# A helical minibinder and its variants against a dinitrogenase iron-molybdenum cofactor biosynthesis protein

The starting design is a 74-residue minibinder that lays its first helix across a dinitrogenase iron-molybdenum cofactor biosynthesis protein from Coriobacteriia.

Target sequence: MRIAVACQGLDVAPRFARSSSFMCYRVDRGMFADCQNMPNLSFPPAQLAQVLKDLDVSVMIVNRIDPTSETALKAAGIEVQAGYTGTASAAARTYIGRTLSGTHEELEAS

Starting design: HLTPAEKAKLLEQSKSSYKAYKRLHELIAAIFKSLVETGQGGSPELQAERQQILVEIAANVQMYKDKIEALEAM

Early in that helix, the binder's E12, Q13, S16 and S17 make polar contacts with the target's strands. Farther along, its R23, L24 and L27 meet a target helix, while I28, I31 and F32 reach the target loop bearing L41 and F43. From the binder's second helix, I53 also touches this loop.

All structures are predicted, and the binding outcomes are computed from them rather than measured. Each variant is made from the parent, the best design so far, and compared with it.

## 1. E12Y

Binder E12 forms a salt bridge with R26 on a target strand. Its replacement by tyrosine is predicted to weaken binding. The variant cannot be placed reliably on the target, but loss of the charge pair is a plausible cause.

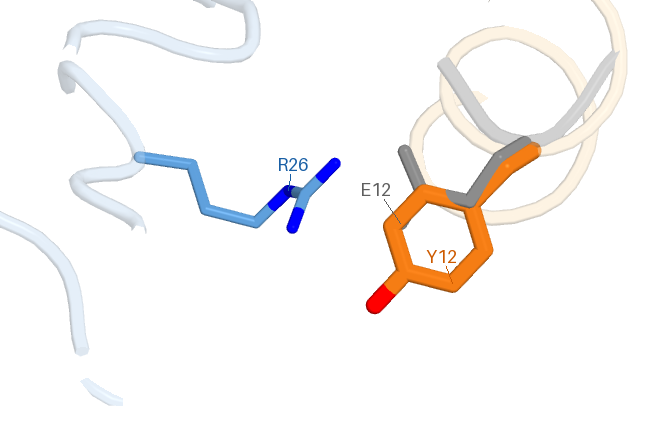
E12Y is overlaid on the parent's pose beside target R26, with the old side chain gray, the new one orange and the target blue. Only one of the repeated predictions is pictured each time, with dashes for its possible hydrogen bonds; a bond that most other predictions lack is treated as absent in the text.

## 2. L27H and I28V

In the middle of the first helix, L27 rests against target V51 and D54, and I28 against target L41 and F43. Histidine and valine here are predicted to destabilize the complex greatly. No dependable arrangement emerges. Adding polarity while trimming a neighbor may erode the hydrophobic face, though neither replacement is tested alone.

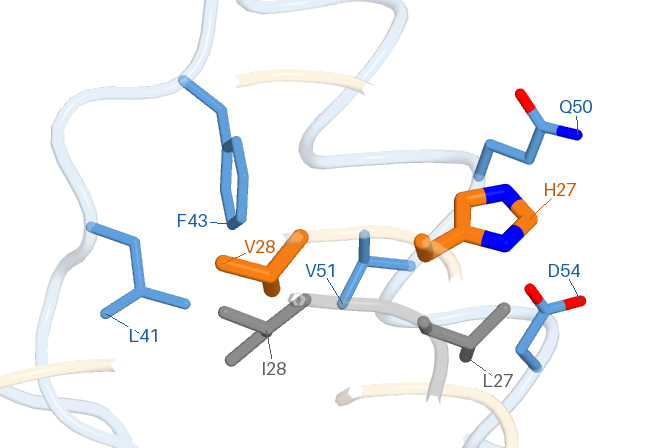
L27H and I28V are shown with target L41, F43, Q50, V51 and D54.

## 3. S17T

Binder S17 hydrogen-bonds to the target's Q36. Threonine in its place is predicted to weaken binding sharply. Its contacts are uncertain, but since the hydroxyl survives, the added methyl group may crowd the strand or turn that hydroxyl away.

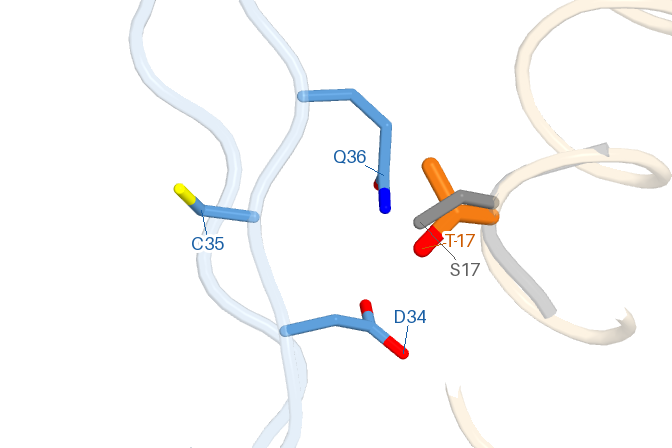
S17T is superimposed on the parent's pose near target D34, C35 and Q36.

## 4. S16Y

The binder's S16 makes hydrogen bonds to target R26 and D34. Replacing it with tyrosine is predicted to destabilize the complex severely. The binder's position is left in doubt. A long aromatic side chain probably cannot fit where serine's short reach suffices.

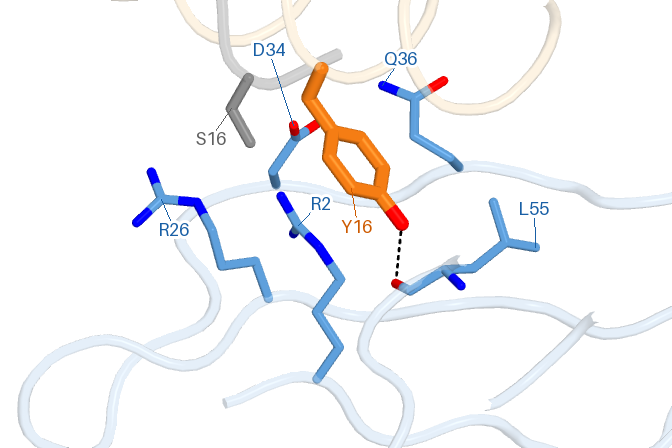
S16Y appears among target R2, R26, D34, Q36 and L55.

## 5. I28W

Binder I28, which lies against L41 and F43 of the target loop, becomes tryptophan. The replacement is predicted to weaken binding greatly, and it yields no trustworthy model of the complex. The indole is largely nonpolar, so size or shape is the likelier difficulty.

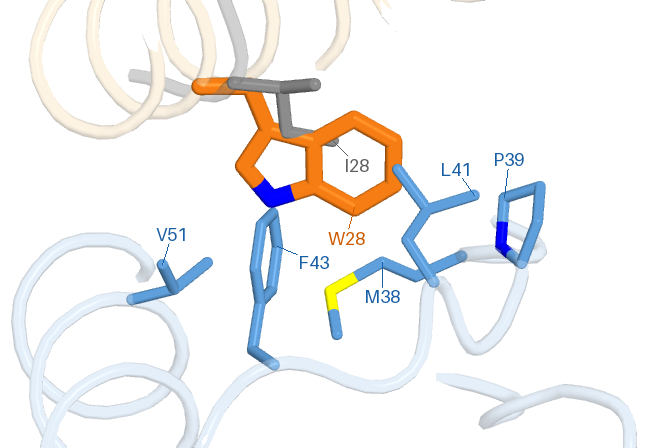
I28W is drawn with target M38, P39, L41, F43 and V51.

## 6. F32V

One helical turn farther on, binder F32 also contacts target L41 and F43. Valine here is predicted to strengthen binding greatly, and this variant becomes the parent.

V32 touches only the target's F43, but other residues join in. Binder L35 now meets target F43 and P44, and R50, on the second helix, hydrogen-bonds to the backbone of target L41. Binder R23 loses its contact with target L55. The phenyl ring may have been holding the loop at a distance, so that a smaller side chain lets both helices settle around it.

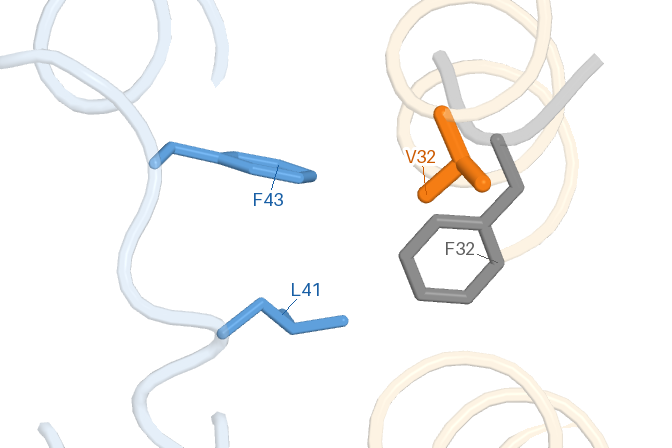
F32V is shown beside target L41 and F43.

## 7. Y21S

Binder Y21 leans on target Q36 and hydrogen-bonds to the backbone of target N37. Serine at this position is predicted to destabilize the complex. It only grazes Q36, and binder Q13 and S16 lose their hydrogen bonds to the strands, although A20, L24 and L27 gain contacts. Serine seems too short to anchor this stretch of helix as tyrosine does.

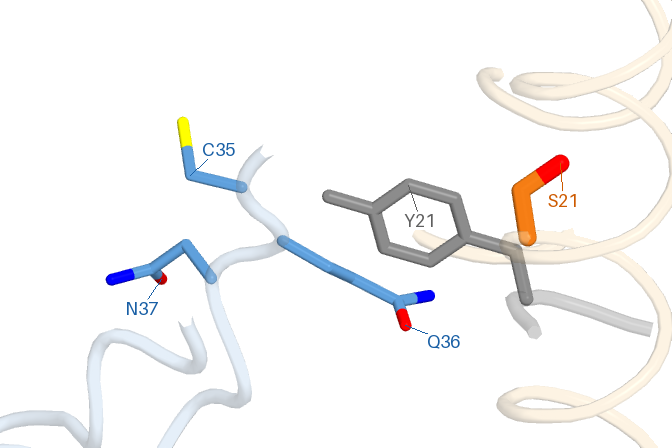
Y21S appears with target C35, Q36 and N37.

## 8. I31R and R50F

Binder I31 contacts target F43 and Q47. Binder R50 lies along target L41 and F43 and hydrogen-bonds to the backbone of L41 and S42. Arginine at 31 with phenylalanine at 50 is predicted to weaken binding substantially.

The binder adopts a different pose, in which R31 takes over those backbone bonds and both new side chains touch target L41. Supplying the same bonds from the other helix apparently does not preserve the fit, though the two effects cannot be separated.

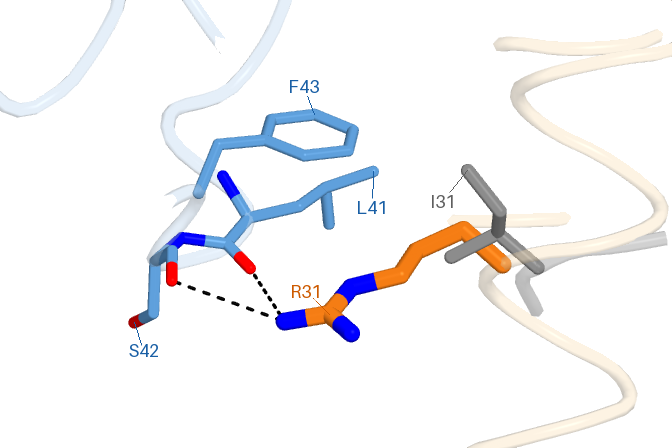
I31R is shown with target L41, S42 and F43, the parent overlaid on the variant's pose.

## 9. R23K and L46S

Binder R23 forms a salt bridge with target D54, while L46, on the second helix, just brushes target L41 and S42. Lysine and serine in their places are predicted to destabilize the complex greatly.

K23 contacts target L55 instead of D54, S46 has no lasting partner, and binder Q13 loses its bond to the backbone of target A33. Lysine keeps the charge but may lack the reach and geometry of arginine. The loss of leucine could also contribute.

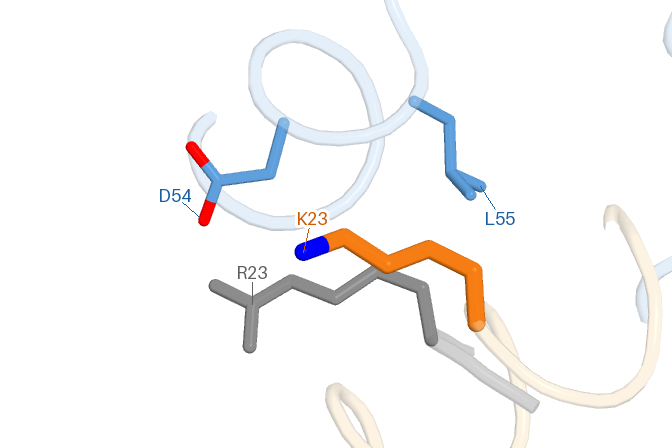
R23K is drawn next to target D54 and L55.

## 10. L35N and R50L

Binder L35 covers target F43 and P44, and R50 binds the backbone of the same loop. Their replacement by asparagine and leucine is predicted to weaken binding severely. The new contacts cannot be assigned with confidence. Asparagine is a poor match for nonpolar rings, and leucine's side chain donates no hydrogen bonds, so both holds on the loop may suffer.

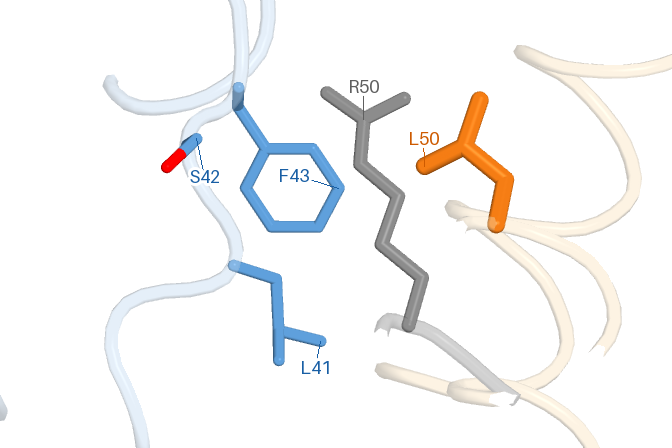
R50L appears beside target L41, S42 and F43.

## 11. E12Y and L27A

Tyrosine replaces binder E12, the salt-bridge partner of target R26, and alanine replaces L27, which touches target V51 and D54. Predicted binding is essentially unchanged, and the parent is retained.

Y12 lies against target R26 and hydrogen-bonds to it and to D28, while A27 keeps leucine's partners. Binder Q13 loses its hydrogen bond, and R23 gives up its salt bridge and approaches the like-charged target R2. The contrast with E12Y alone could reflect L27A or the V32 now in the parent; the contacts do not settle which.

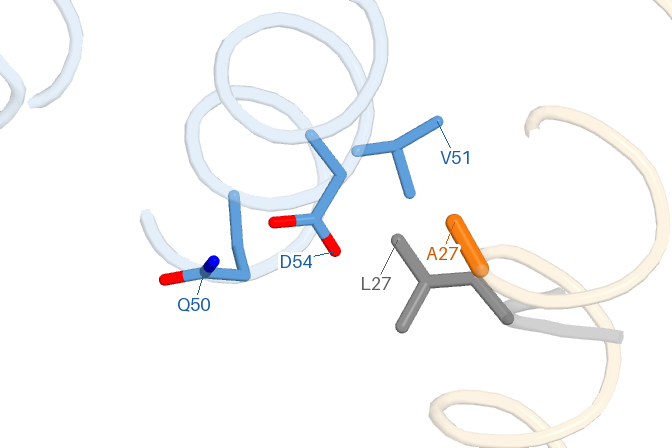
L27A is shown with target Q50, V51 and D54.

## 12. L24I and R50F

Binder L24, which sits against target M38 and L55, becomes isoleucine, and the loop-binding R50 becomes phenylalanine. The pair is predicted to destabilize the complex sharply, leaving no reliable placement. Loss of arginine's backbone bonds is a likely factor, as in the other R50 variants, but isoleucine's branching near the helix backbone may matter too.

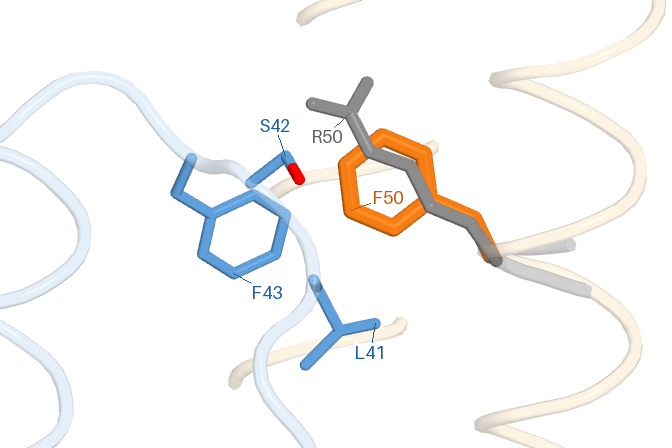
R50F is overlaid on the parent's pose near target L41, S42 and F43.

## 13. R23Y

Binder R23, paired with target D54, is here replaced on its own. Tyrosine is predicted to weaken binding greatly. Y23 rests on target L55, binder Q13 loses its hydrogen bond, and binder L27, I31 and I57 gain nonpolar contacts. Removing a positive charge near D54 probably hurts, but this is an incomplete explanation, since variant 11 loses the salt bridge at no net cost.

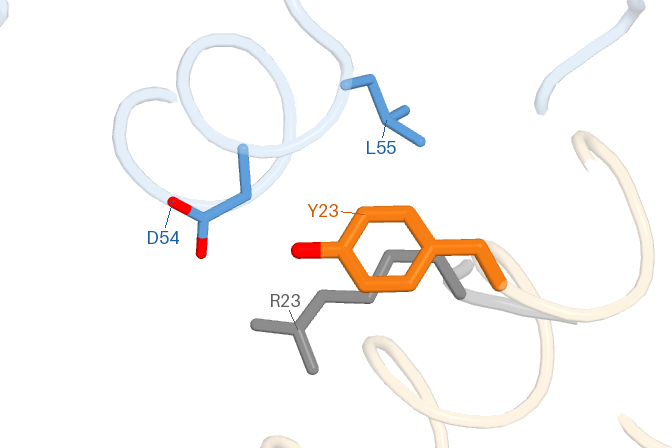
R23Y appears with target D54 and L55.

## 14. A20G and L35M

Binder A20 touches target Q36, and L35 touches target F43 and P44. With glycine and methionine in their places, the predicted stability of the complex stays about the same, and neither is carried forward.

M35 keeps leucine's partners, while G20 hardly reaches target R2 and Q36. The binder's Q13 hydrogen bond and R23 salt bridge disappear, perhaps offset by new nonpolar contacts from its L27, I31 and I57.

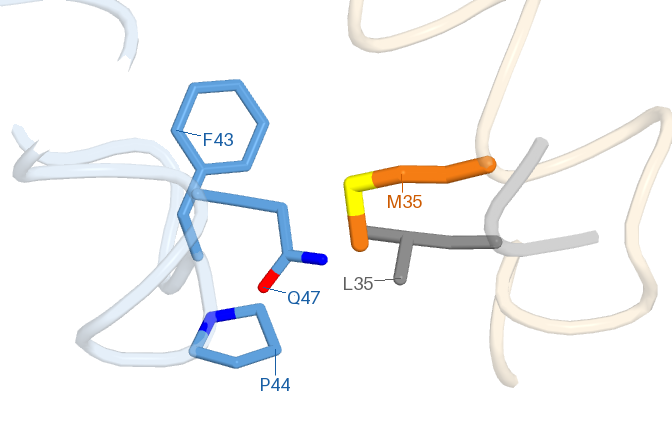
L35M is drawn with target F43, P44 and Q47.

## 15. A20L and L27K

Leucine replaces binder A20, beside target Q36, and lysine replaces L27, beside target V51 and D54. The combination is predicted neither to strengthen nor to weaken binding appreciably, so the parent stands.

Both positions keep their partners, with L20 adding target R2 and K27 adding target Q50. Lysine's methylene chain can probably stand in for leucine, and position 20 appears to have room to spare.

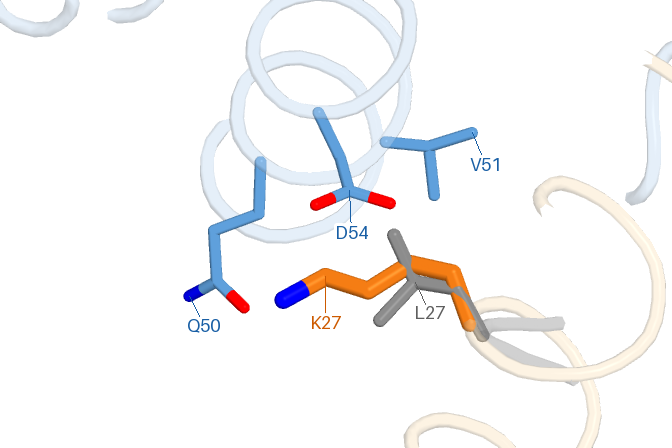
L27K is shown alongside target Q50, V51 and D54.

## 16. E12D and A20F

Binder E12 pairs with target R26, and A20 contacts only target Q36. Aspartate and phenylalanine at these positions are predicted to strengthen binding, and both are kept.

D12 preserves the salt bridge, though it lies near the like-charged target D34. F20 spreads across target R2, C24, Q36 and L55. Binder S16 gains a hydrogen bond to target R2, and binder R23 and L27 both reach target L55. The ring plausibly fills a gap between the target's strands and helix, but its contribution is not isolated from that of D12.

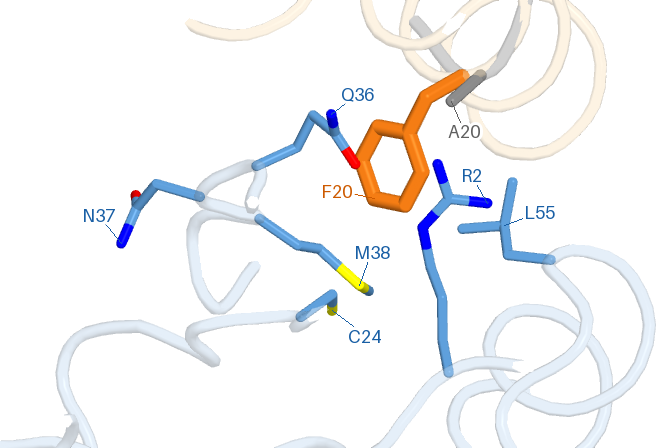
A20F appears among target R2, C24, Q36, N37, M38 and L55.

## What the target asks of a binder

The best design in the series carries E12D, A20F and F32V. It has a confidently modelled interface and is predicted to bind far more strongly than the starting design.

Final sequence: HLTPAEKAKLLDQSKSSYKFYKRLHELIAAIVKSLVETGQGGSPELQAERQQILVEIAANVQMYKDKIEALEAM

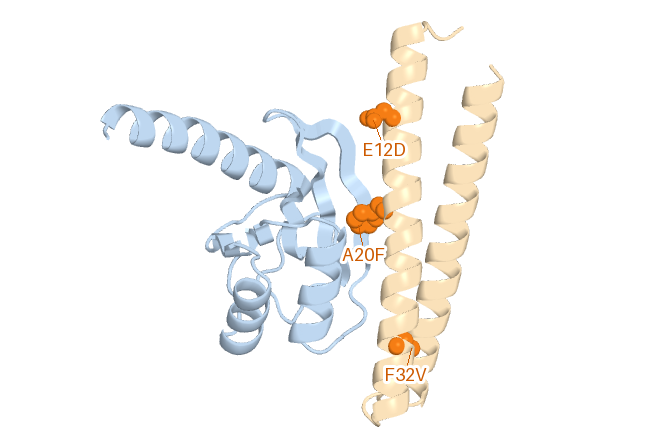
The final complex shows the target in pale blue and the binder in pale orange, with side chains that differ from the start as orange spheres.

Against the target's strands, the predictions favor small serines at binder positions 16 and 17, a tyrosine at 21 long enough to reach the backbone, and an acidic residue at 12 together with phenylalanine at 20. Against its helix, they favor arginine at 23 and the retention of leucine at 24. Position 27 is more permissive, accepting alanine or lysine in paired replacements.

Around the target loop, they favor aliphatic side chains: isoleucine at 28 and 31, a compact valine at 32, and leucine or methionine at 35. Arginine at 50 supplies hydrogen bonds to the loop's backbone, although the evidence for positions 24, 31, 35 and 50 comes only from paired replacements. The predictions argue against large rings at 16, 23, 28 and 32, branching at 17, a short side chain at 21, and combinations that give up either interface arginine.